Tuning a minibinder against an McjB domain protein

A phenylalanine sits in a loop of the target, just after a proline, a methionine and another proline, offering its aromatic ring at the end of a short, greasy stretch. The target is a microcin J25-processing protein McjB C-terminal domain-containing protein from Sphingomonadaceae, and the design set against it was a 66-residue minibinder. All structures and binding outcomes described here were computed, not measured.

Target sequence: MEQPGQSVHARVRDILEVLTLLVTARIIVRRTGVRGVADEVRRVRAANPRPPAEDLDLLVQRFHASRSMIPLAAKCLPDTLAFVRYVARRGHFPHVVFGVVPMPFAAHCWSQSGDRILNDAVGHTRAFAPILVL

Starting binder: MTAEELFAIFKEYLRTGDEDLREQLKEAALSGEPEMRMIIYQVAKMAYEEGLAPELLDFFHQFLNI

Folding the sequences together gives this model.
């Protein structure tokens, strides 16, 4: 992967890749729901390990920067799947977590590596009780 | 209604696709009553324990926009 800020083509490639991942994640969610997401997460994790090419913190920042350029409404499940597939291609395998809270009742989906929440759209993800970990 | 009863309705819905059961589940999921919200939370934990969390989350996705 080319260094950020040295080439417009390298940034364009990142944006196009993230767009592709978002679109294909939306298709997976629409066609097969949460079970299809679970199957896809298992598939990418079962692939042979690849050496990490870049630090996870850098990948989080680059995904966010590319995502912010794409005019698709944020939806937690396809966005989380797209992120997980992005970092899996670069040797990182965070978990996908689904959680619930009772008052008011809500469900949320995010990615996590160890104790670290990698995408926290609601700002208080730690209050959710996990009911599915992929 | 108890969490056990609601979860049984959910499992029967998964088995049969019965529209009356679907409507009962939808009403429960959209209820604003605190007791029903706690019951739904308990059902989510039961579904996790029985390996049905993906199916329950798909149901939530349809009606709760998550």
């Amino acid at each position: 992967m080319e260094q950020p800020g040295q080439s417009v083509h390298a940034r364009v490639r990142d944006i196009l890749e993230v767009l592709t991942l978002l679109v294909t994640a939306r298709i997976i969610v629409r066609r097969t729901g949460v079970r299809g997401v679970a199957d896809e997460v298992r598939r990418v994790r079962a692939a042979n390990p690849r050496p990490p090419a870049e630090d996870l913190d850098l990948l989080v920042q680059r995904f966010h920067a590319s995502r912010s350029m794409i005019p698709l409404a944020a939806k937690c499940l396809p966005d989380t799947l797209a992120f997980v597939r992005y970092v899996a291609r670069r040797g990182h395998f965070p978990h996908v977590v689904f959680g619930v809270v009772p008052m008011p009742f809500a469900a949320h989906c995010w990615s996590q590596s160890g104790d670290r929440i990698l995408n926290d759209a609601v700002g208080h993800t730690r209050a959710f009780a996990p009911i599915l970990v992929l | 209604m108890t969490a056990e009863e609601l979860f049984a309705i959910f499992k029967e819905y998964l088995r049969t696709g019965d529209e009356d059961l679907r409507e009962q589940l939808k009403e429960a999921a959209l209820s604003g009553e605190p007791e029903m919200r706690m019951i739904i939370y308990q059902v989510a934990k039961m579904a996790y324990e029985e390996g049905l969390a993906p199916e329950l989350l798909d149901f939530f996705h349809q009606f709760l926009n998550i």

In the starting model, the binder's third helix lay along the target loop from Pro102 to Phe105 and reached the strand residues Val100 and Ile131. Its fourth helix met the target's Val34, Arg35, Phe98 and Leu132, and its tail touched Phe105 and Ala107. Each candidate was made from the best design up to that point, called the working design, and compared with it.

The first candidate, R37N in the third helix, ranked far higher and became the working design. Arginine had lain against the target's Met103, Pro104 and Phe105, whereas asparagine touched only Phe105. The smaller footprint may have helped because a long, charged side chain is costly to hold against a nonpolar loop.

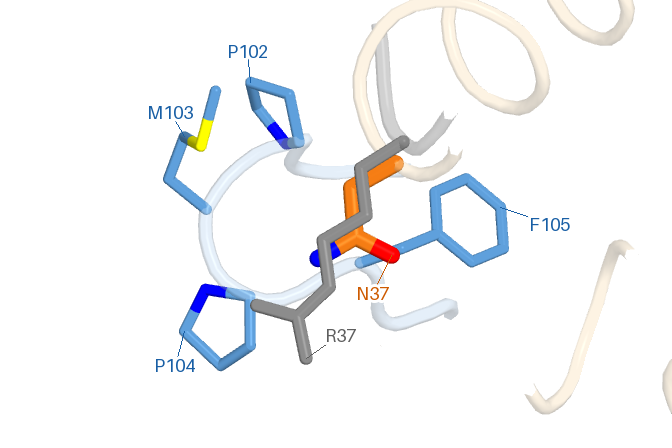
R37N beside target residues Pro102 to Phe105, with the old side chain in gray, the new one in orange and the target's residues in blue. In every panel, a dashed line is a polar contact in that particular model; the description keeps to bonds found in a majority of the models.

L57Y/F60V, in the fourth helix, weakened predicted binding and was set aside. Tyr57 kept leucine's contacts with the target's Val34 and Phe98 but traded Ile131 and Leu132 for Ala107 and His108. Val60 still met target Phe105, while binder His61 left target Val29. Either the bulkier residue at 57 or the smaller one at 60 could have been responsible.

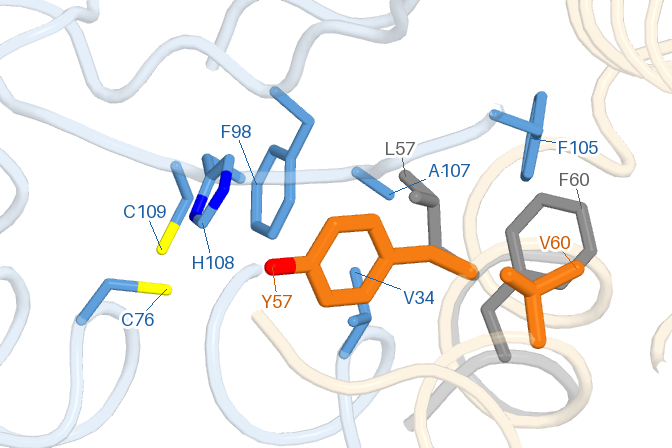
L57Y/F60V among target residues including Val34, Phe98, Phe105 and His108.

Y41A brought a large predicted loss. From the third helix, the tyrosine had spread across the target's Val100, Val101, Pro102, Phe105 and Ala129, of which alanine reached only Pro102. Binder Ala44 picked up target Ile131, but that was apparently a poor substitute for a broad ring covering nonpolar surface.

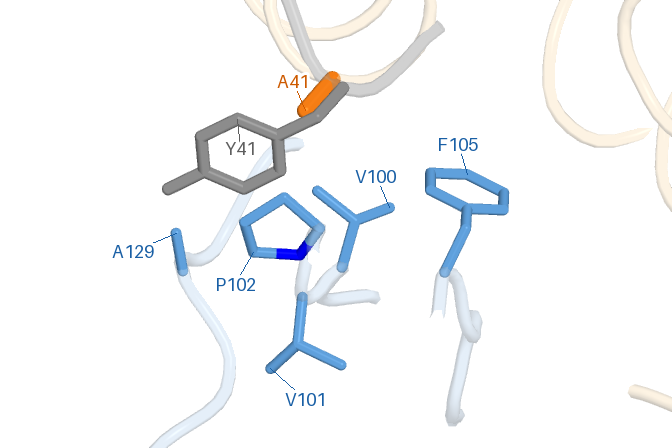
Y41A with the target's Val100, Val101, Pro102, Phe105 and Ala129.

With L64A in the tail, the design ranked lower. Leucine had rested on the target's Phe105, while alanine found no lasting partner, probably because its methyl group was too short. Binder His61 also lost touch with target Val29.

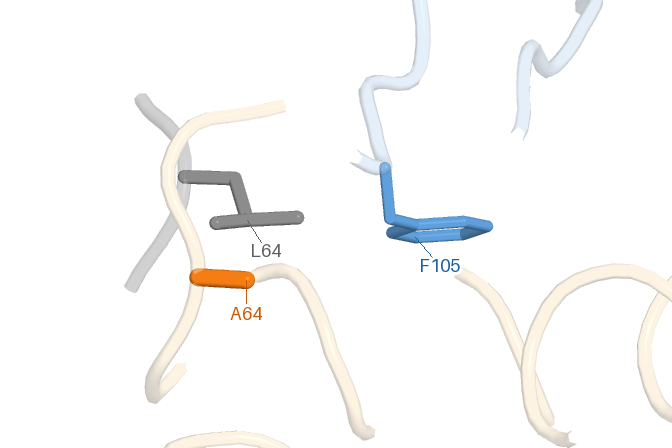
L64A next to the target's Phe105.

Predicted affinity decreased with I66S, at the tip of the tail. Isoleucine had lain against the target's Cys76 and Ala107. Serine held neither, and binder His61 again parted from target Val29. A small polar group seems to have had little reason to leave water for this patch.

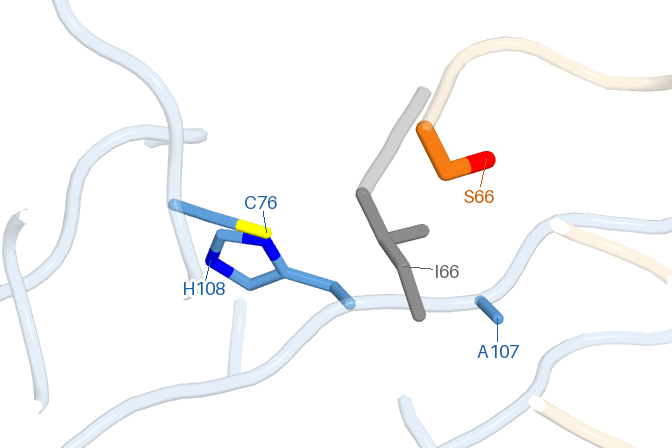
I66S near the target's Cys76, Ala107 and His108.

I66F, at the same position, produced a large predicted gain and joined Asn37 in the working design. Phenylalanine kept the target's Cys76 and Ala107 and reached Phe98 as well. Elsewhere, binder His61 gained target Leu77 and binder Pro54 lost target Arg35. The ring likely filled the hydrophobic patch more completely and benefited from an aromatic neighbor.

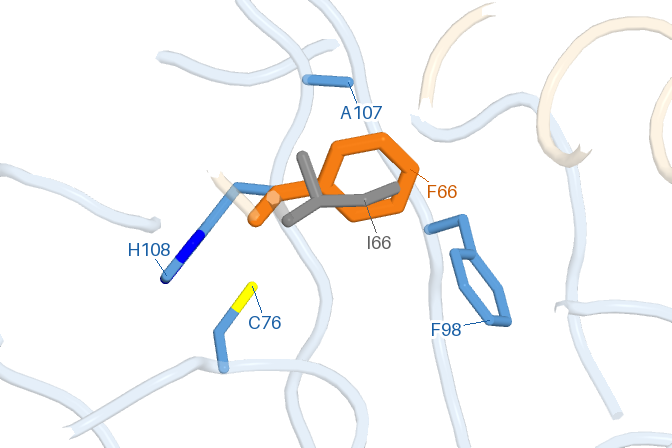
I66F with the target's Cys76, Phe98, Ala107 and His108.

N65F/F66D ranked far worse. Asn65 had only grazed the target, and its replacement took over Cys76, Phe98 and Ala107 there, adding His108. Asp66 merely brushed target Lys75 and Cys76. Moving the ring one residue earlier may have disturbed the adjoining helix, since binder Phe60 lost target Phe105 and binder His61 lost target Leu77, though the new charge could also have mattered.

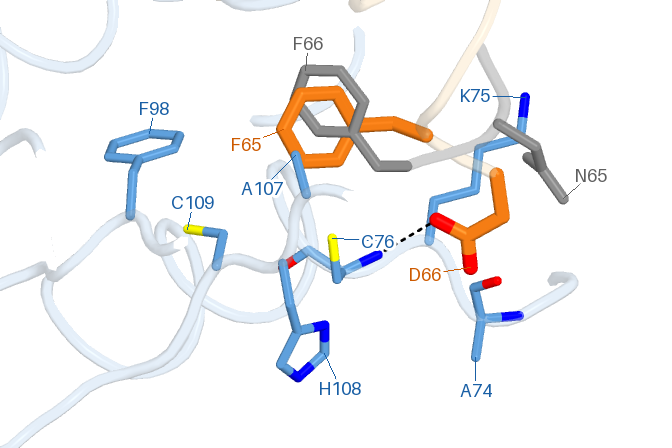
N65F/F66D near the target's Lys75, Cys76, Phe98 and Ala107, with the old binder overlaid on the new pose.

Predicted binding was much weaker for N37L/L57H. Beforehand, Asn37 had touched the target's Phe105, and Leu57 had nestled among its Val34, Phe98, Ile131 and Leu132. The variant could not be placed reliably, so its contacts are unknown. A polar histidine would plausibly suit that greasy cluster poorly, but the two mutations cannot be separated.

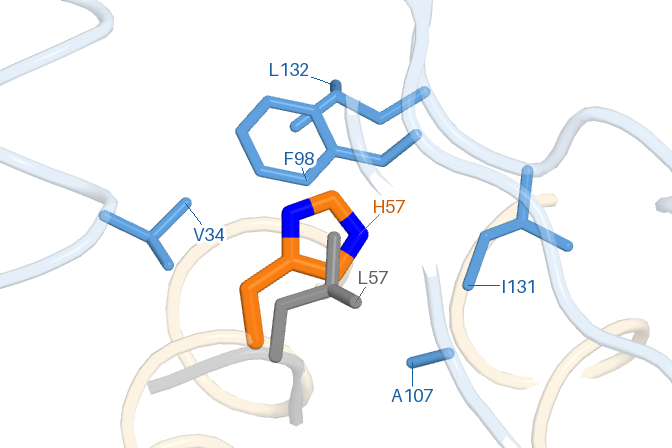
L57H with the target's Val34, Phe98, Ile131 and Leu132, the variant superimposed on the earlier design's pose.

Y48I, further along the third helix, ranked much lower. Both side chains touched the target's Ile131, but binder Tyr41 lost target Phe105 and binder Ala44 lost target Val100. Exchanging a flat ring for a shorter, branched side chain may have changed how the whole helix was seated.

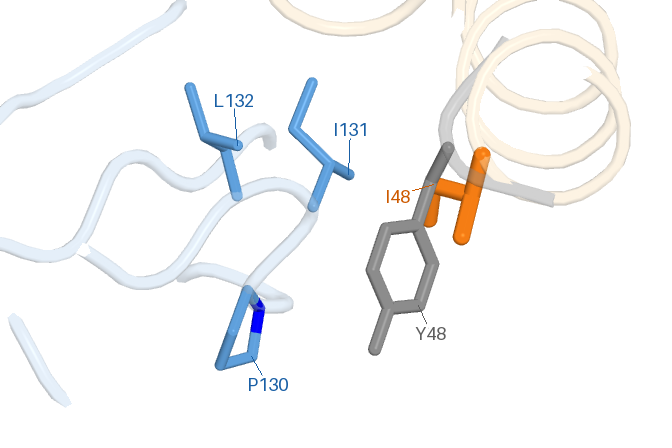
Y48I beside the target's Pro130, Ile131 and Leu132.

D58I left predicted affinity about the same and was not kept. In the fourth helix, aspartate had touched the target's Gly33 and Val34, with a hydrogen bond to the Val34 backbone and a salt bridge to Arg35. Isoleucine simply leaned on Val34 and Arg35, so nonpolar packing perhaps made up for the polar bonds.

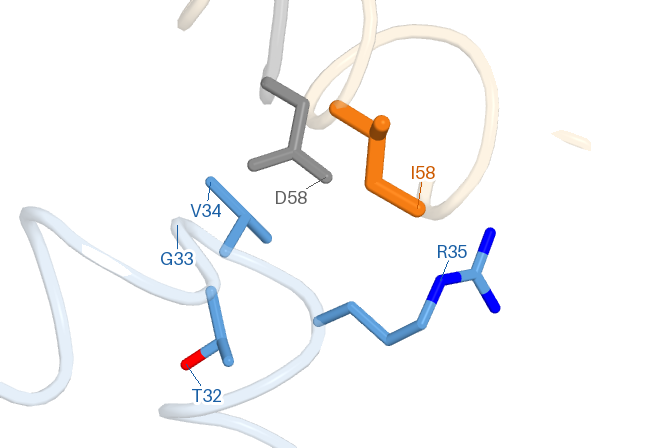
D58I alongside target residues Thr32 to Arg35.

I40K, in the third helix, ranked higher and was carried forward. Lysine lay against the target's Phe105 as isoleucine had, and binder Ala53 gained a contact with target Ile131. Lysine can lay its carbon chain on a ring while keeping its charge in water, which may have suited this spot, although the contacts do not settle the cause.

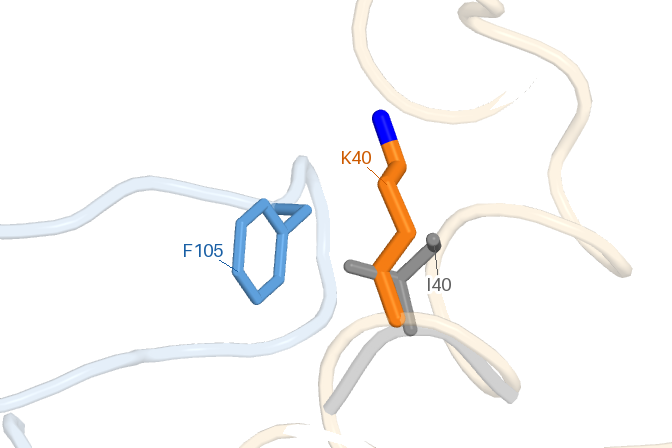
I40K next to the target's Phe105.

L64M made no appreciable difference to the ranking, and leucine stayed. Methionine preserved the tail's contact with target Phe105 and added Ala106. The two hydrophobic side chains are similar in size and seem to have done much the same job.

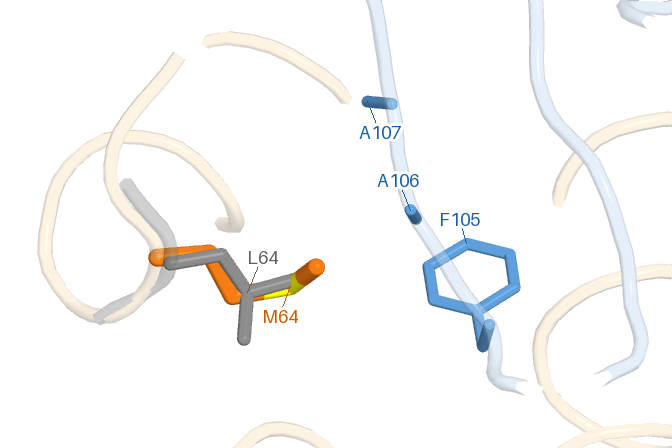
L64M with the target's Phe105, Ala106 and Ala107.

Predicted binding held level with F60M, which was not adopted. Methionine met the target's Phe105 just as phenylalanine had, suggesting that nonpolar bulk was enough at this position, with or without a ring.

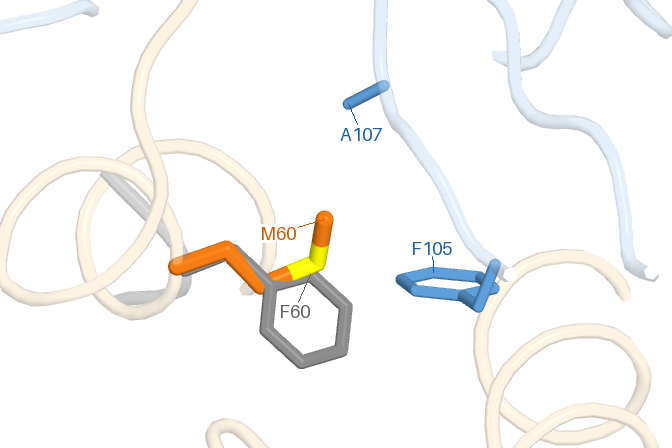
F60M near the target's Phe105 and Ala107.

N37F sharply decreased predicted affinity. Asparagine had been touching the target's Pro104 and Phe105, but the binder now took a different pose, with Phe37 against target Val34, Phe98 and Ile131. A large ring may not have fitted beside the loop in the original arrangement.

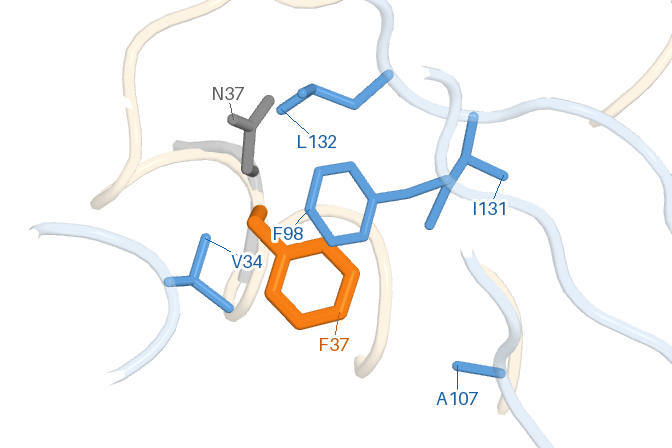
N37F with the target's Val34, Phe98 and Ile131, the old binder overlaid on the new pose.

A53S, in the fourth helix, ranked about even with the working design and was left out. Alanine had rested on the target's Ile131, while serine hydrogen-bonded to that residue's backbone and touched Leu132. The new bond may only have repaid the cost of taking a hydroxyl out of water.

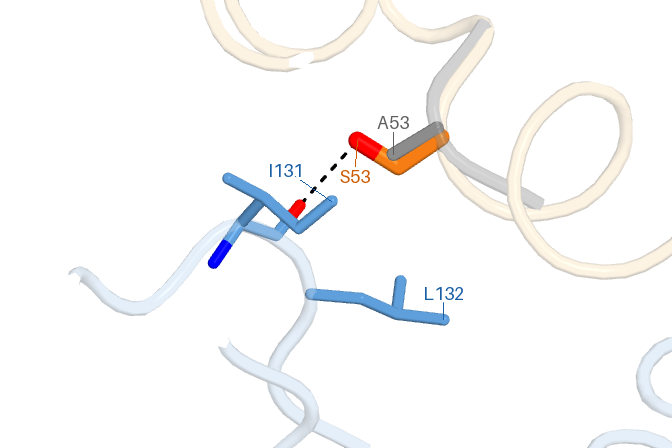
A53S beside the target's Ile131 and Leu132.

N37R/F66A gave a large predicted loss. Arginine again spread over the target's Met103 as well as Pro104 and Phe105, and Ala66 gave up the ring's hold on target Cys76, Phe98 and Ala107. Binder Ala53 lost target Ile131, and a salt bridge from binder Glu55 to target Arg35 did not rescue the candidate. Both mutations may have contributed.

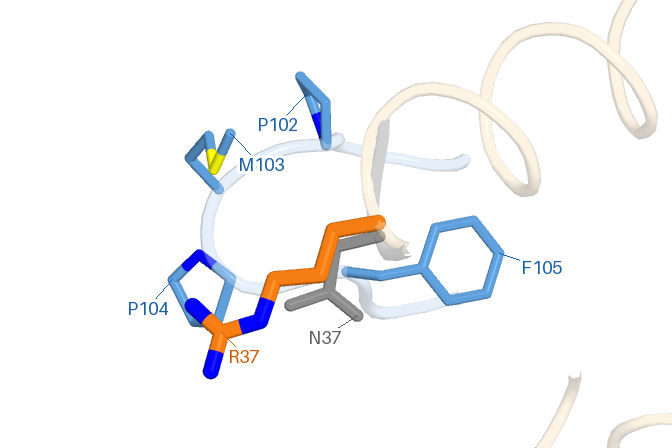
N37R alongside target residues Pro102 to Phe105.

F66V on its own ranked far lower. Valine made no persistent contact where the ring had met the target's Cys76, Phe98 and Ala107, and binder His61 lost target Leu77. New fourth-helix contacts with target Gly33, Val34 and Arg35 did not compensate. Position 66 appeared to need reach as well as hydrophobicity.

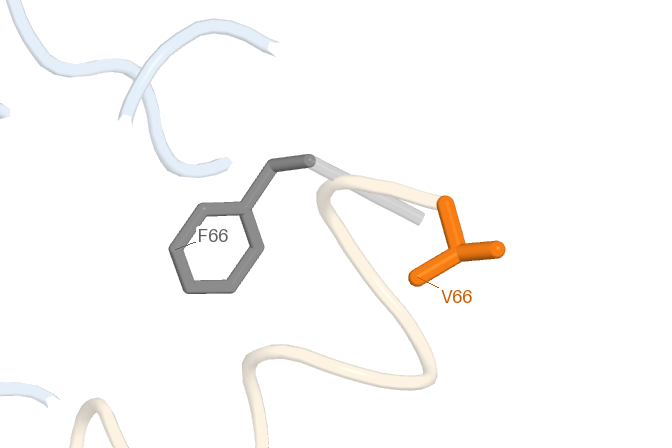
F66V with the old binder overlaid on the new pose and no target residue near enough to be drawn.

N37S/N65P strengthened predicted binding, and both mutations entered the working design. Ser37 kept the target's Phe105 but let go of Pro104, while Pro65 only skimmed target Lys75, as asparagine had. The binder's Ala44, Phe60 and Phe66 gained the target's Phe105, Ala107 and Leu77, respectively, though binder Leu64 left Phe105. A smaller residue by the loop, a stiffer tail or both could have let the binder settle more snugly.

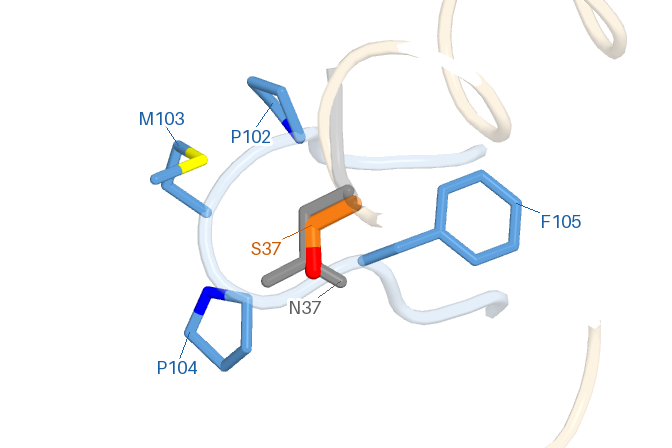
N37S beside target residues Pro102 to Phe105.

A44Y, in the third helix, ranked far worse. Tyrosine retained alanine's contacts with the target's Val100 and Phe105 and added Ile131, but binder Phe60 came away from target Phe105 and Ala107. The large ring probably acted as a wedge where a methyl group had allowed a close approach.

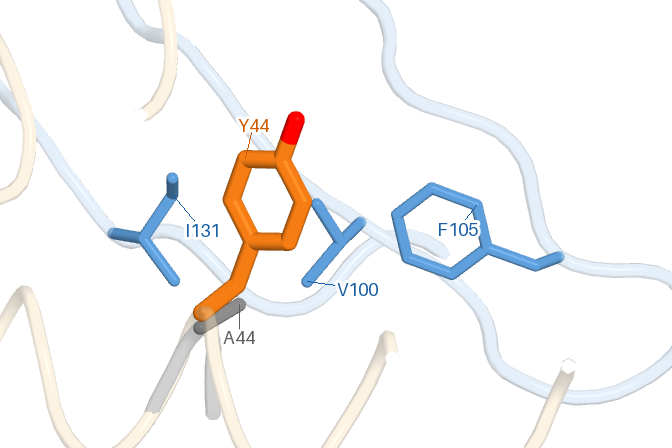
A44Y with the target's Val100, Phe105 and Ile131.

The best design overall carried R37S/I40K/N65P/I66F. It ranked far above the start, and its interface was predicted with confidence.

Final binder: MTAEELFAIFKEYLRTGDEDLREQLKEAALSGEPEMSMIKYQVAKMAYEEGLAPELLDFFHQFLPF

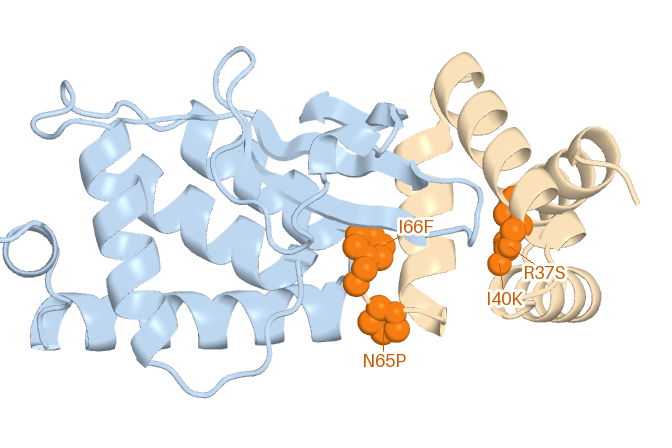
The whole final complex, with the target in pale blue, the binder in pale orange and the side chains that differ from the start as orange spheres.

For this target, the predictions favor a mostly hydrophobic binder face with well-placed aromatic rings. Phenylalanine suits position 66, where in the final model it met the target's Cys76, Leu77, Phe98, Ala107 and Cys109 and shared a backbone hydrogen bond with Leu77. Tyrosine suits position 41, over target Val100 to Pro102, and position 48, against target Ile131. Leu57 looks worth keeping in the cluster around target Val34 and Phe98, although it was only changed alongside other mutations.

Around the target's Phe105, the predictions favor a small polar residue at binder position 37, alanine at 44, lysine over isoleucine at 40, and sizable nonpolar side chains at 60 and 64, where methionine also served. Proline at 65 has support only in combination with Ser37, and positions 53 and 58 accepted both the polar and the nonpolar residues tried. The changes to avoid, by these predictions, are adding bulk at 37 or 44, trimming 64 to alanine, and removing the rings at 41, 48 or 66.